# Minibinder variants against the STRBP RNA-binding domain

Lys50 stands at the start of a helix in the target, offering a binder both a positively charged side chain and backbone groups for hydrogen bonding. The target is the double-stranded RNA-binding (DRBM) domain of human spermatid perinuclear RNA-binding protein (STRBP). All structures and binding outcomes here are computed predictions, and none comes from an experiment.

Target sequence: DLMNALMRLNQIRPGLQYKLLSQSGPVHAPVFTMSVDVDGTTYEASGPSKKTAKLHVAVKVLQAMGY

Starting binder: SLLELLEPYIRAFAGIVDDLDAADPDSDELRETRERAIALIDDLWERLGGSEAGMRQYAALLRRQSPHRRRIFMRLLREWRRRRRQ

Here is the predicted structure of the unmutated complex.
Amino acid sequence: DLMNALMRLNQIRPGLQYKLLSQSGPVHAPVFTMSVDVDGTTYEASGPSKKTAKLHVAVKVLQAMGY
Amino acid sequence: SLLELLEPYIRAFAGIVDDLDAADPDSDELRETRERAIALIDDLWERLGGSEAGMRQYAALLRRQSPHRRRIFMRLLREWRRRRRQ
């Protein structure tokens, strides 16, 4: 569930710091790759905006936590 | 078609607006995201063959999806035009 993943993760783990790993692609179709470290594990994902990439990362973190 | 040409620009600008709305005021992220917007407008202008009518059609499409996005676009378009004159 992408719509609320960032909110859910922030409620569970406030203060997580997302990093921009890369930005590529043409200006009208960019690809952003974002990451976050949680409990010693790095999660990363991509999307067409920083927000979407962060949402995809948050989904991965929530899935790993069993949510 | 013109709609097929404009669709990637509509999607890319939606992402820019999301990132602008999330950025802290007066931050490097805000400034960098504004530069992404200017670059997108420049690319769009070239793709439209320098057509003012095409640019107005783009703005109208943005408004149909989000008046917020069109409002931001018009501000950025003014800045882009200002830069072109210098």

The starting binder uses its first two helices. Its Glu29 forms a salt bridge with target Lys50. Its Asp19 rests against that lysine and hydrogen bonds to the backbone of target Lys50 and Lys51, while its Asp18 lies against Lys51. Binder Arg36 meets Phe32 on a target strand. At a target loop, binder Pro8, Tyr9 and Ala12 contact His28, Leu40 contacts Val27 and His28, and Asp43 touches Val27 and hydrogen bonds to His28.

Each mutant is built on, and compared with, the best design so far, called the reference.

## Asp43 to Ala

Changing Asp43 to Ala in binder helix 2 leaves predicted binding about the same. Alanine cannot hydrogen bond to target His28 and only grazes Val27, so the aspartate's contacts seem dispensable. The reference keeps Asp43.

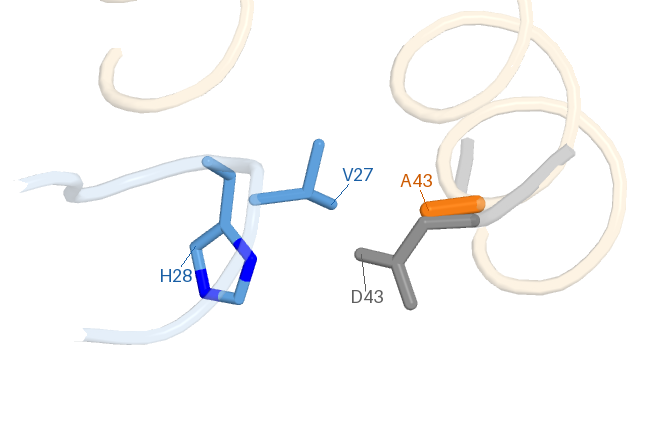
Asp43 to Ala beside target Val27 and His28, with the old side chain in gray, the new one in orange and target residues in blue. Dashes in these pictures mark polar contacts in a single prediction; some don't hold up in repeat predictions, and the text doesn't count them.

## Thr33 to Asp, Ala39 to Val and Glu46 to Arg

With Thr33 to Asp, Ala39 to Val and Glu46 to Arg, all in helix 2, predicted binding is stronger. Thr33 has no lasting target contact, whereas Asp33 gives target Lys50 a second salt bridge. Val39 sits against target Val27, which alanine hardly reaches. Position 46 stays off the interface. Binder Arg36 now lies near the like charge of Lys50, and Asp43 loses its hydrogen bond.

The added charge pair and hydrophobic contact are both plausible contributors, though this mutant cannot separate them. It becomes the reference.

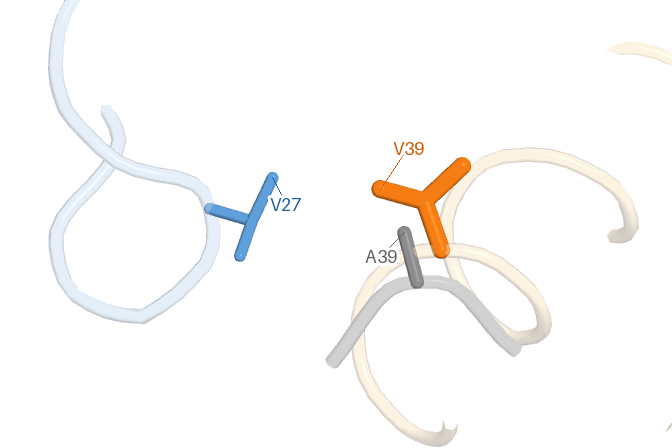
Ala39 to Val beside target Val27.

## Arg75 to Pro

Arg75 to Pro, in helix 4, is predicted to improve binding. Neither residue has a steady contact with the target. The hydrogen bond from binder Asp43 to target His28 returns, but it appears to matter little, so the contacts do not explain the gain. Pro75 is carried forward.

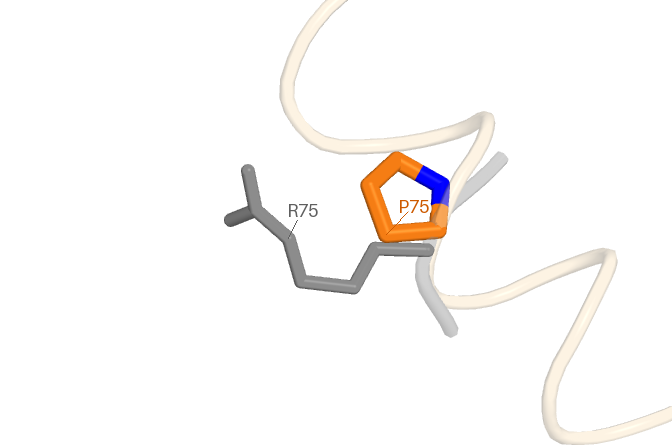
Arg75 to Pro, with no target residue near enough to draw.

## Ala12 to Gly

Predicted affinity holds steady with Ala12 to Gly in helix 1. Removing the methyl group leaves little contact with target His28, which also loses its contacts with binder Leu40 and Asp43. The histidine apparently need not be tightly enclosed. The reference stays as it is.

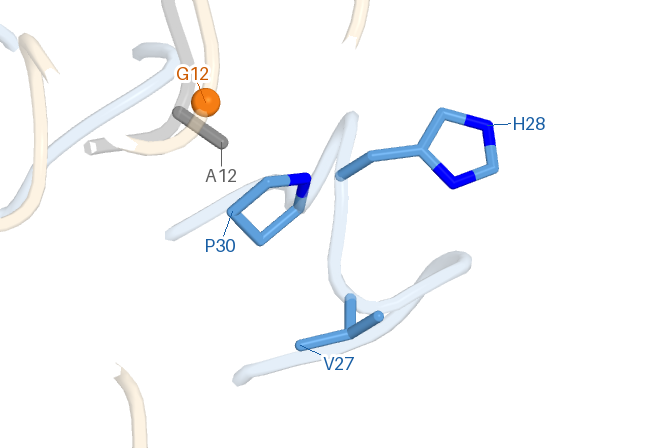
Ala12 to Gly near target Val27, His28 and Pro30.

## Pro8 to Ala and Pro67 to Arg

Pairing Pro8 to Ala in helix 1 with Pro67 to Arg in helix 4 has no clear effect on predicted binding. Ala8 only brushes target His28, where proline rests against it, and the Asp43 hydrogen bond goes. Position 67 is away from the interface. Again, looser contact with His28 seems tolerated. Neither change is kept.

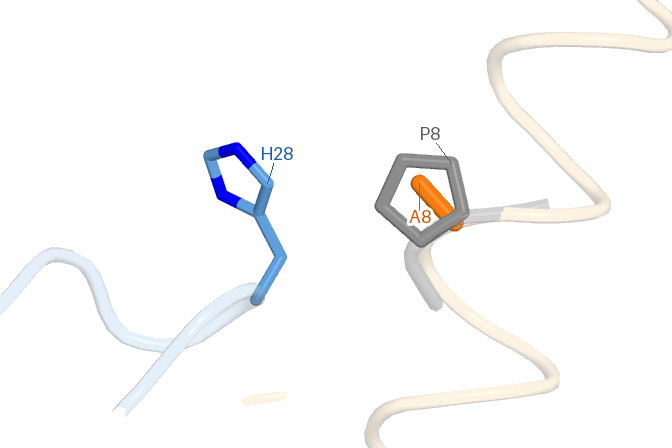
Pro8 to Ala beside target His28.

## Ile10 to Ala and Leu30 to Ala

Ile10 to Ala in helix 1 and Leu30 to Ala in helix 2 together leave predicted affinity much as it is. Neither position engages the target before or after, which may be why smaller side chains are tolerated. Only the Asp43 hydrogen bond is lost, and the reference is unchanged.

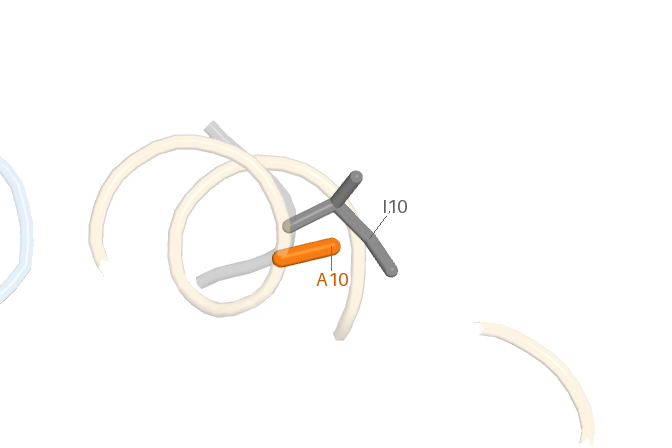
Ile10 to Ala, with no target residue within drawing range.

## Pro8 to His, Asp19 to Tyr and Arg47 to Lys

Predicted binding is far weaker with Pro8 to His, Asp19 to Tyr and Arg47 to Lys. The mutant cannot be placed reliably on the target, so its contacts are unknown. In the reference, Pro8 lies against target His28, and Arg47 in helix 2 scarcely reaches it.

Asp19 is the likeliest cause. A small carboxylate suits the backbone NH groups at the start of the target helix, and a bulky tyrosine would struggle to replace it. The three changes are not tested separately, and all are dropped.

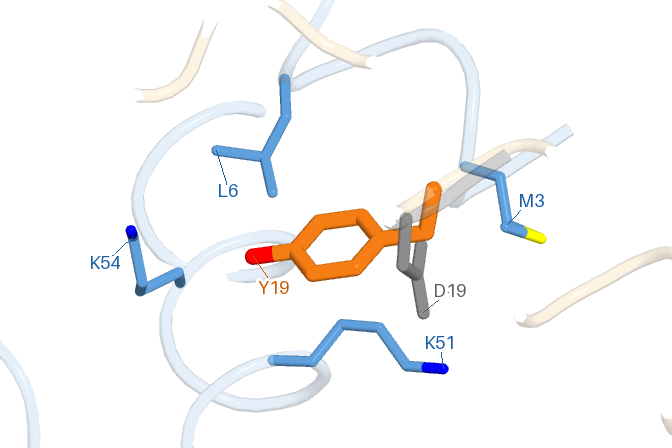
Asp19 to Tyr, with the old binder laid onto the new pose, near target Met3, Leu6, Lys51 and Lys54.

## Leu40 to Gln and Asp43 to Met

Leu40 to Gln with Asp43 to Met gives much lower predicted affinity. Both new helix 2 residues still touch target Val27, but neither contacts His28, and binder Val39 comes away from Val27. Since position 43 tolerates alanine, polar glutamine in a hydrophobic patch is a reasonable suspect, though methionine's bulk may also matter. The pair is rejected.

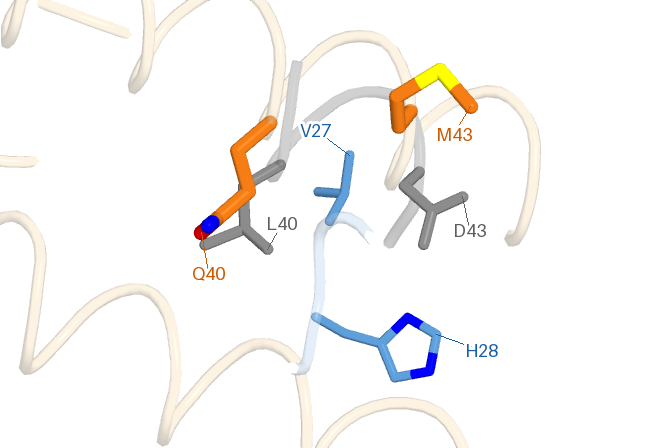
Leu40 to Gln and Asp43 to Met beside target Val27 and His28.

## Pro67 to Arg

On its own, Pro67 to Arg makes no appreciable difference to predicted binding. The position remains out of contact. Binder Arg36 gains packing and a hydrogen bond with target Gln23, without evident benefit. Pro67 stays.

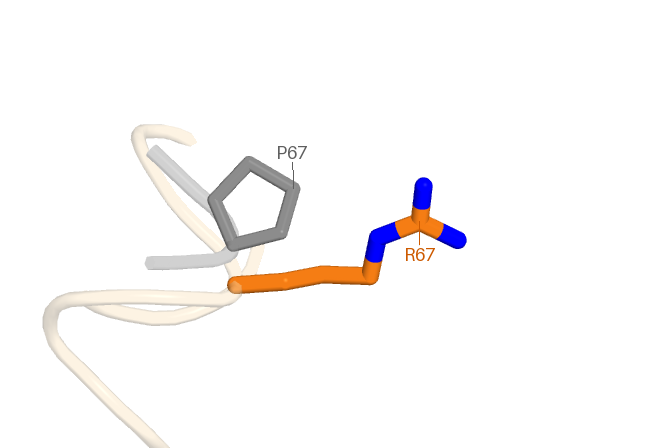
Pro67 to Arg, with no target residue close enough to show.

## Pro8 to Gln

The Pro8 to Gln mutant roughly matches the reference in predicted affinity. Glutamine takes over proline's contact with target His28, and binder Tyr9 and Arg47 both gain hydrogen bonds to that histidine. Extra polar contacts here seem to add little, perhaps because they replace bonds to water. The change is not retained.

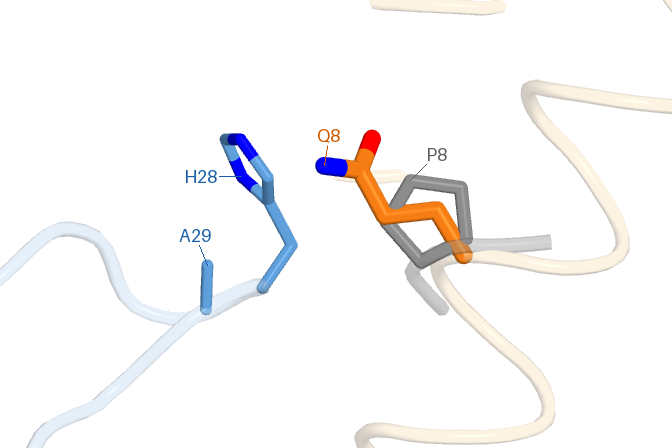
Pro8 to Gln beside target His28 and Ala29.

## Pro8 to Gln and Glu29 to Gln

Combining Pro8 to Gln with Glu29 to Gln is predicted to impair binding. Gln8 again touches target His28, and Tyr9 again hydrogen bonds to it. In helix 2, however, Gln29 loses the salt bridge to target Lys50 and finds no other steady partner. Because Gln8 alone is neutral, the loss points to position 29. Glutamine is close to glutamate in size, so the charge is probably what counts. The reference stands.

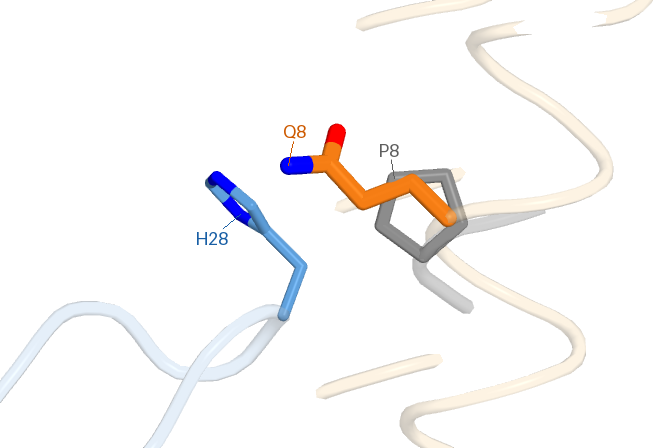
Pro8 to Gln beside target His28.

## Asp43 to Ser and Arg46 to Asp

Predicted binding is essentially unchanged by Asp43 to Ser with Arg46 to Asp. Serine gives up the hydrogen bond to target His28 and most of the Val27 contact, as alanine does. Position 46 has no steady target partner with either charge. Neither change is adopted.

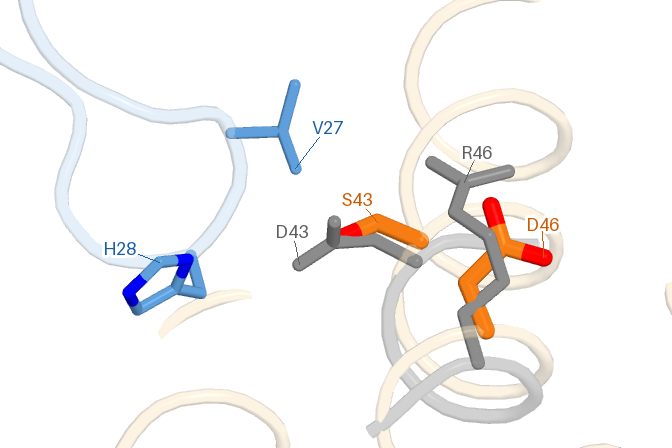
Asp43 to Ser and Arg46 to Asp, with target Val27 and His28.

## Pro8 to Ala and Asp33 to Thr

Pro8 to Ala with Asp33 to Thr makes predicted binding far weaker, and no dependable binding pose emerges. Threonine, the starting residue, cannot make Asp33's salt bridge to target Lys50. Ala8 is tolerated alongside Arg67, so the missing charge is the more likely cause. The mutant is set aside.

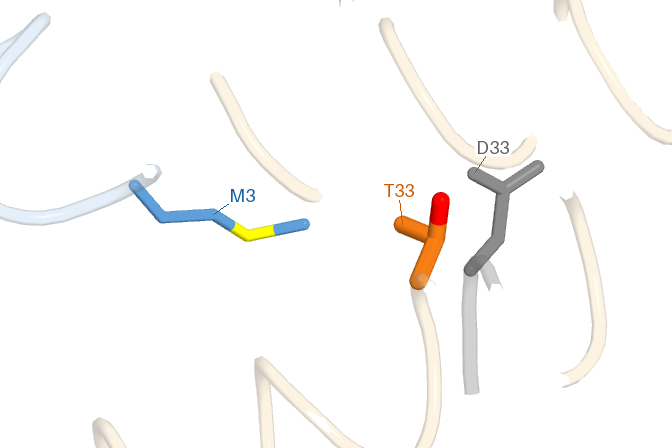
Asp33 to Thr, with the old binder laid onto the new pose, near target Met3.

## Asp18 to Glu and Asp33 to Tyr

Predicted affinity is lower for Asp18 to Glu with Asp33 to Tyr. In helix 1, Glu18 trades contact with target Lys51 for hydrogen bonds to target Ser49 and Thr52. Tyr33 lies against Lys50 but cannot pair with its charge. Binder Glu29 also loses its salt bridge, while Glu32 forms one and Arg36 is no longer close to the lysine.

Weaker charge pairing at Lys50 could explain the decline, though Glu18 may share in it. Both aspartates stay.

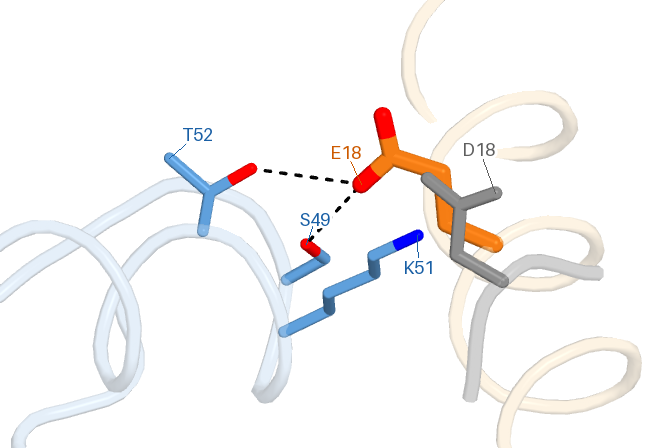
Asp18 to Glu beside target Ser49, Lys51 and Thr52.

## Ala12 to Met and Asp18 to Gln

Ala12 to Met plus Asp18 to Gln is predicted to impair binding severely, leaving the binder's placement uncertain. Methionine may crowd the target loop where alanine fits against His28, and glutamine removes a negative charge beside target Lys51. Either could be responsible, and neither is kept.

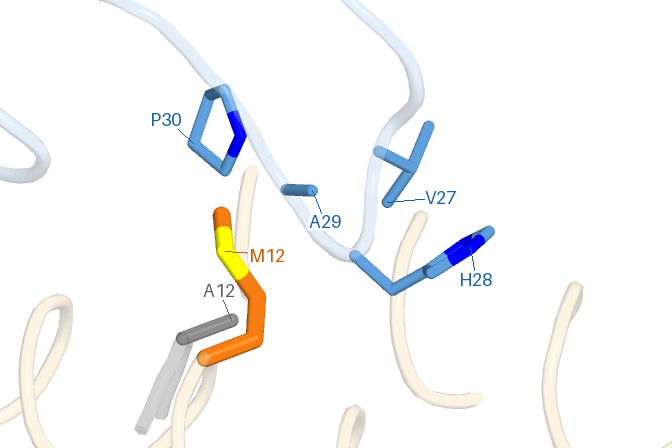
Ala12 to Met near target Val27, His28, Ala29 and Pro30.

## Pro8 to Ala and Ala12 to Gly

With Pro8 to Ala and Ala12 to Gly together, predicted binding is slightly stronger. Both smaller residues only skim target His28, which also loses its Leu40 contact and Asp43 hydrogen bond. Neither change helps in its earlier mutants, and no new contact explains the small gain, although more room for the loop is one possibility. This mutant becomes the reference.

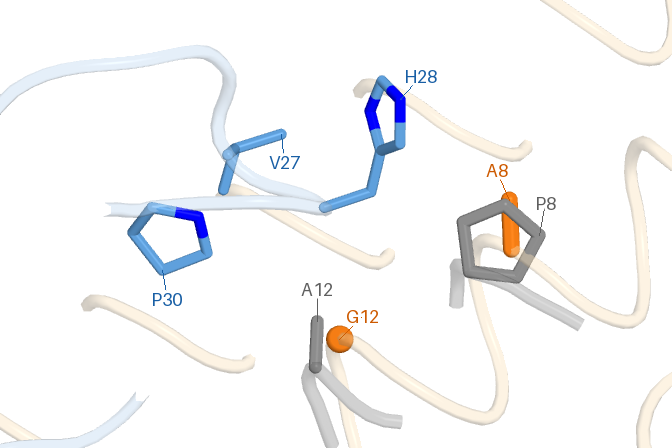
Ala12 to Gly and Pro8 to Ala near target Val27, His28 and Pro30.

## Asp33 to Ser, Leu40 to Phe and Asp43 to Trp

Predicted affinity is far lower after Asp33 to Ser, Leu40 to Phe and Asp43 to Trp. With no trustworthy pose, the explanation rests on the old contacts. Serine removes a salt bridge to target Lys50, and two large aromatic rings replace residues that already reach target Val27. Lost charge and crowding may both contribute. The changes are discarded.

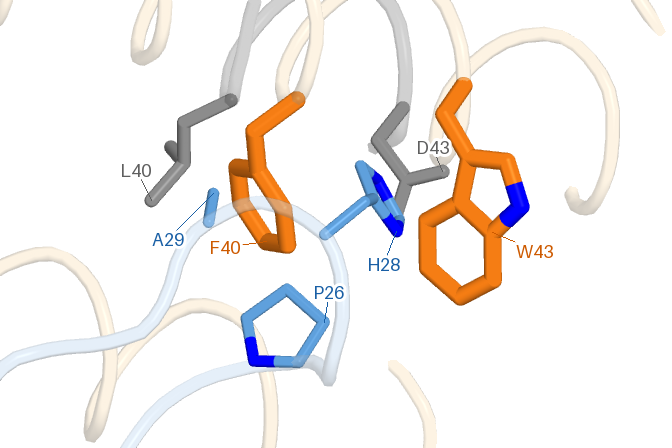
Leu40 to Phe and Asp43 to Trp, with the old binder laid onto the new pose, near target Pro26, His28 and Ala29.

## Gly12 to Gln and Arg36 to Tyr

Gly12 to Gln with Arg36 to Tyr yields much weaker predicted binding and no reliable placement. Glutamine adds bulk beside target His28, as methionine does at this position. Tyrosine removes a positive charge near target Lys50, but may not reproduce arginine's fit against Phe32. The two effects cannot be separated, and the reference is retained.

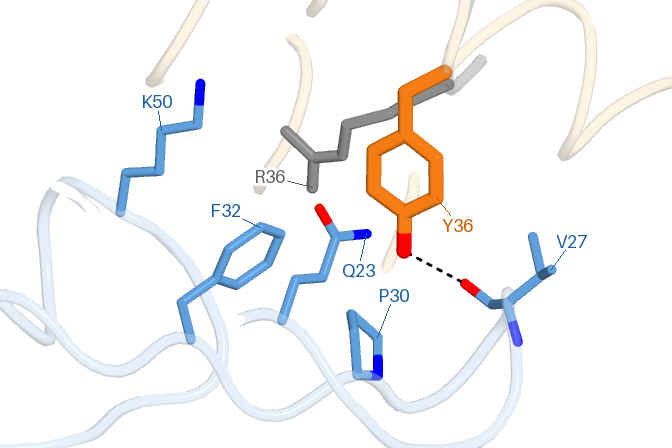
Arg36 to Tyr near target Gln23, Val27, Pro30, Phe32 and Lys50.

## The resulting design

The best design carries Pro8 to Ala, Ala12 to Gly, Thr33 to Asp, Ala39 to Val, Glu46 to Arg and Arg75 to Pro. Its predicted binding is far stronger than the starting binder's, and its interface is modelled with confidence.

Final binder: SLLELLEAYIRGFAGIVDDLDAADPDSDELREDRERAIVLIDDLWRRLGGSEAGMRQYAALLRRQSPHRRRIFMPLLREWRRRRRQ

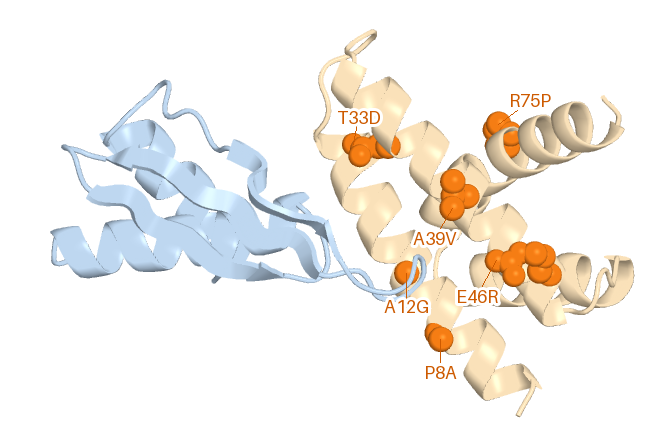
The final complex, with the target in pale blue, the binder in pale orange and side chains that differ from the start as orange spheres.

## What the target wants from a binder

The predictions favor acidic side chains around target Lys50 and Lys51. Binder Glu29 and Asp33 pair with the charge of Lys50, Asp19 holds the backbone, and Asp18 lies against Lys51. Every mutant that replaces one of these fares worse. Each also carries another change, and the evidence is clearest for positions 29 and 33.

At target Val27, the favored design uses medium-sized aliphatic residues, Val39 and Leu40. It also keeps Arg36 against target Phe32 and Tyr9 against target His28, although Tyr9 is never varied. Position 12 does best with glycine or alanine, position 8 accepts proline, alanine or glutamine, and position 43 accepts aspartate, alanine or serine.

The predictions argue against removing the acids around Lys50 and, less certainly, against bulk at positions 12 and 43, a polar or aromatic residue at 40, and tyrosine at 36. Extra hydrogen bonds to His28 bring no predicted gain.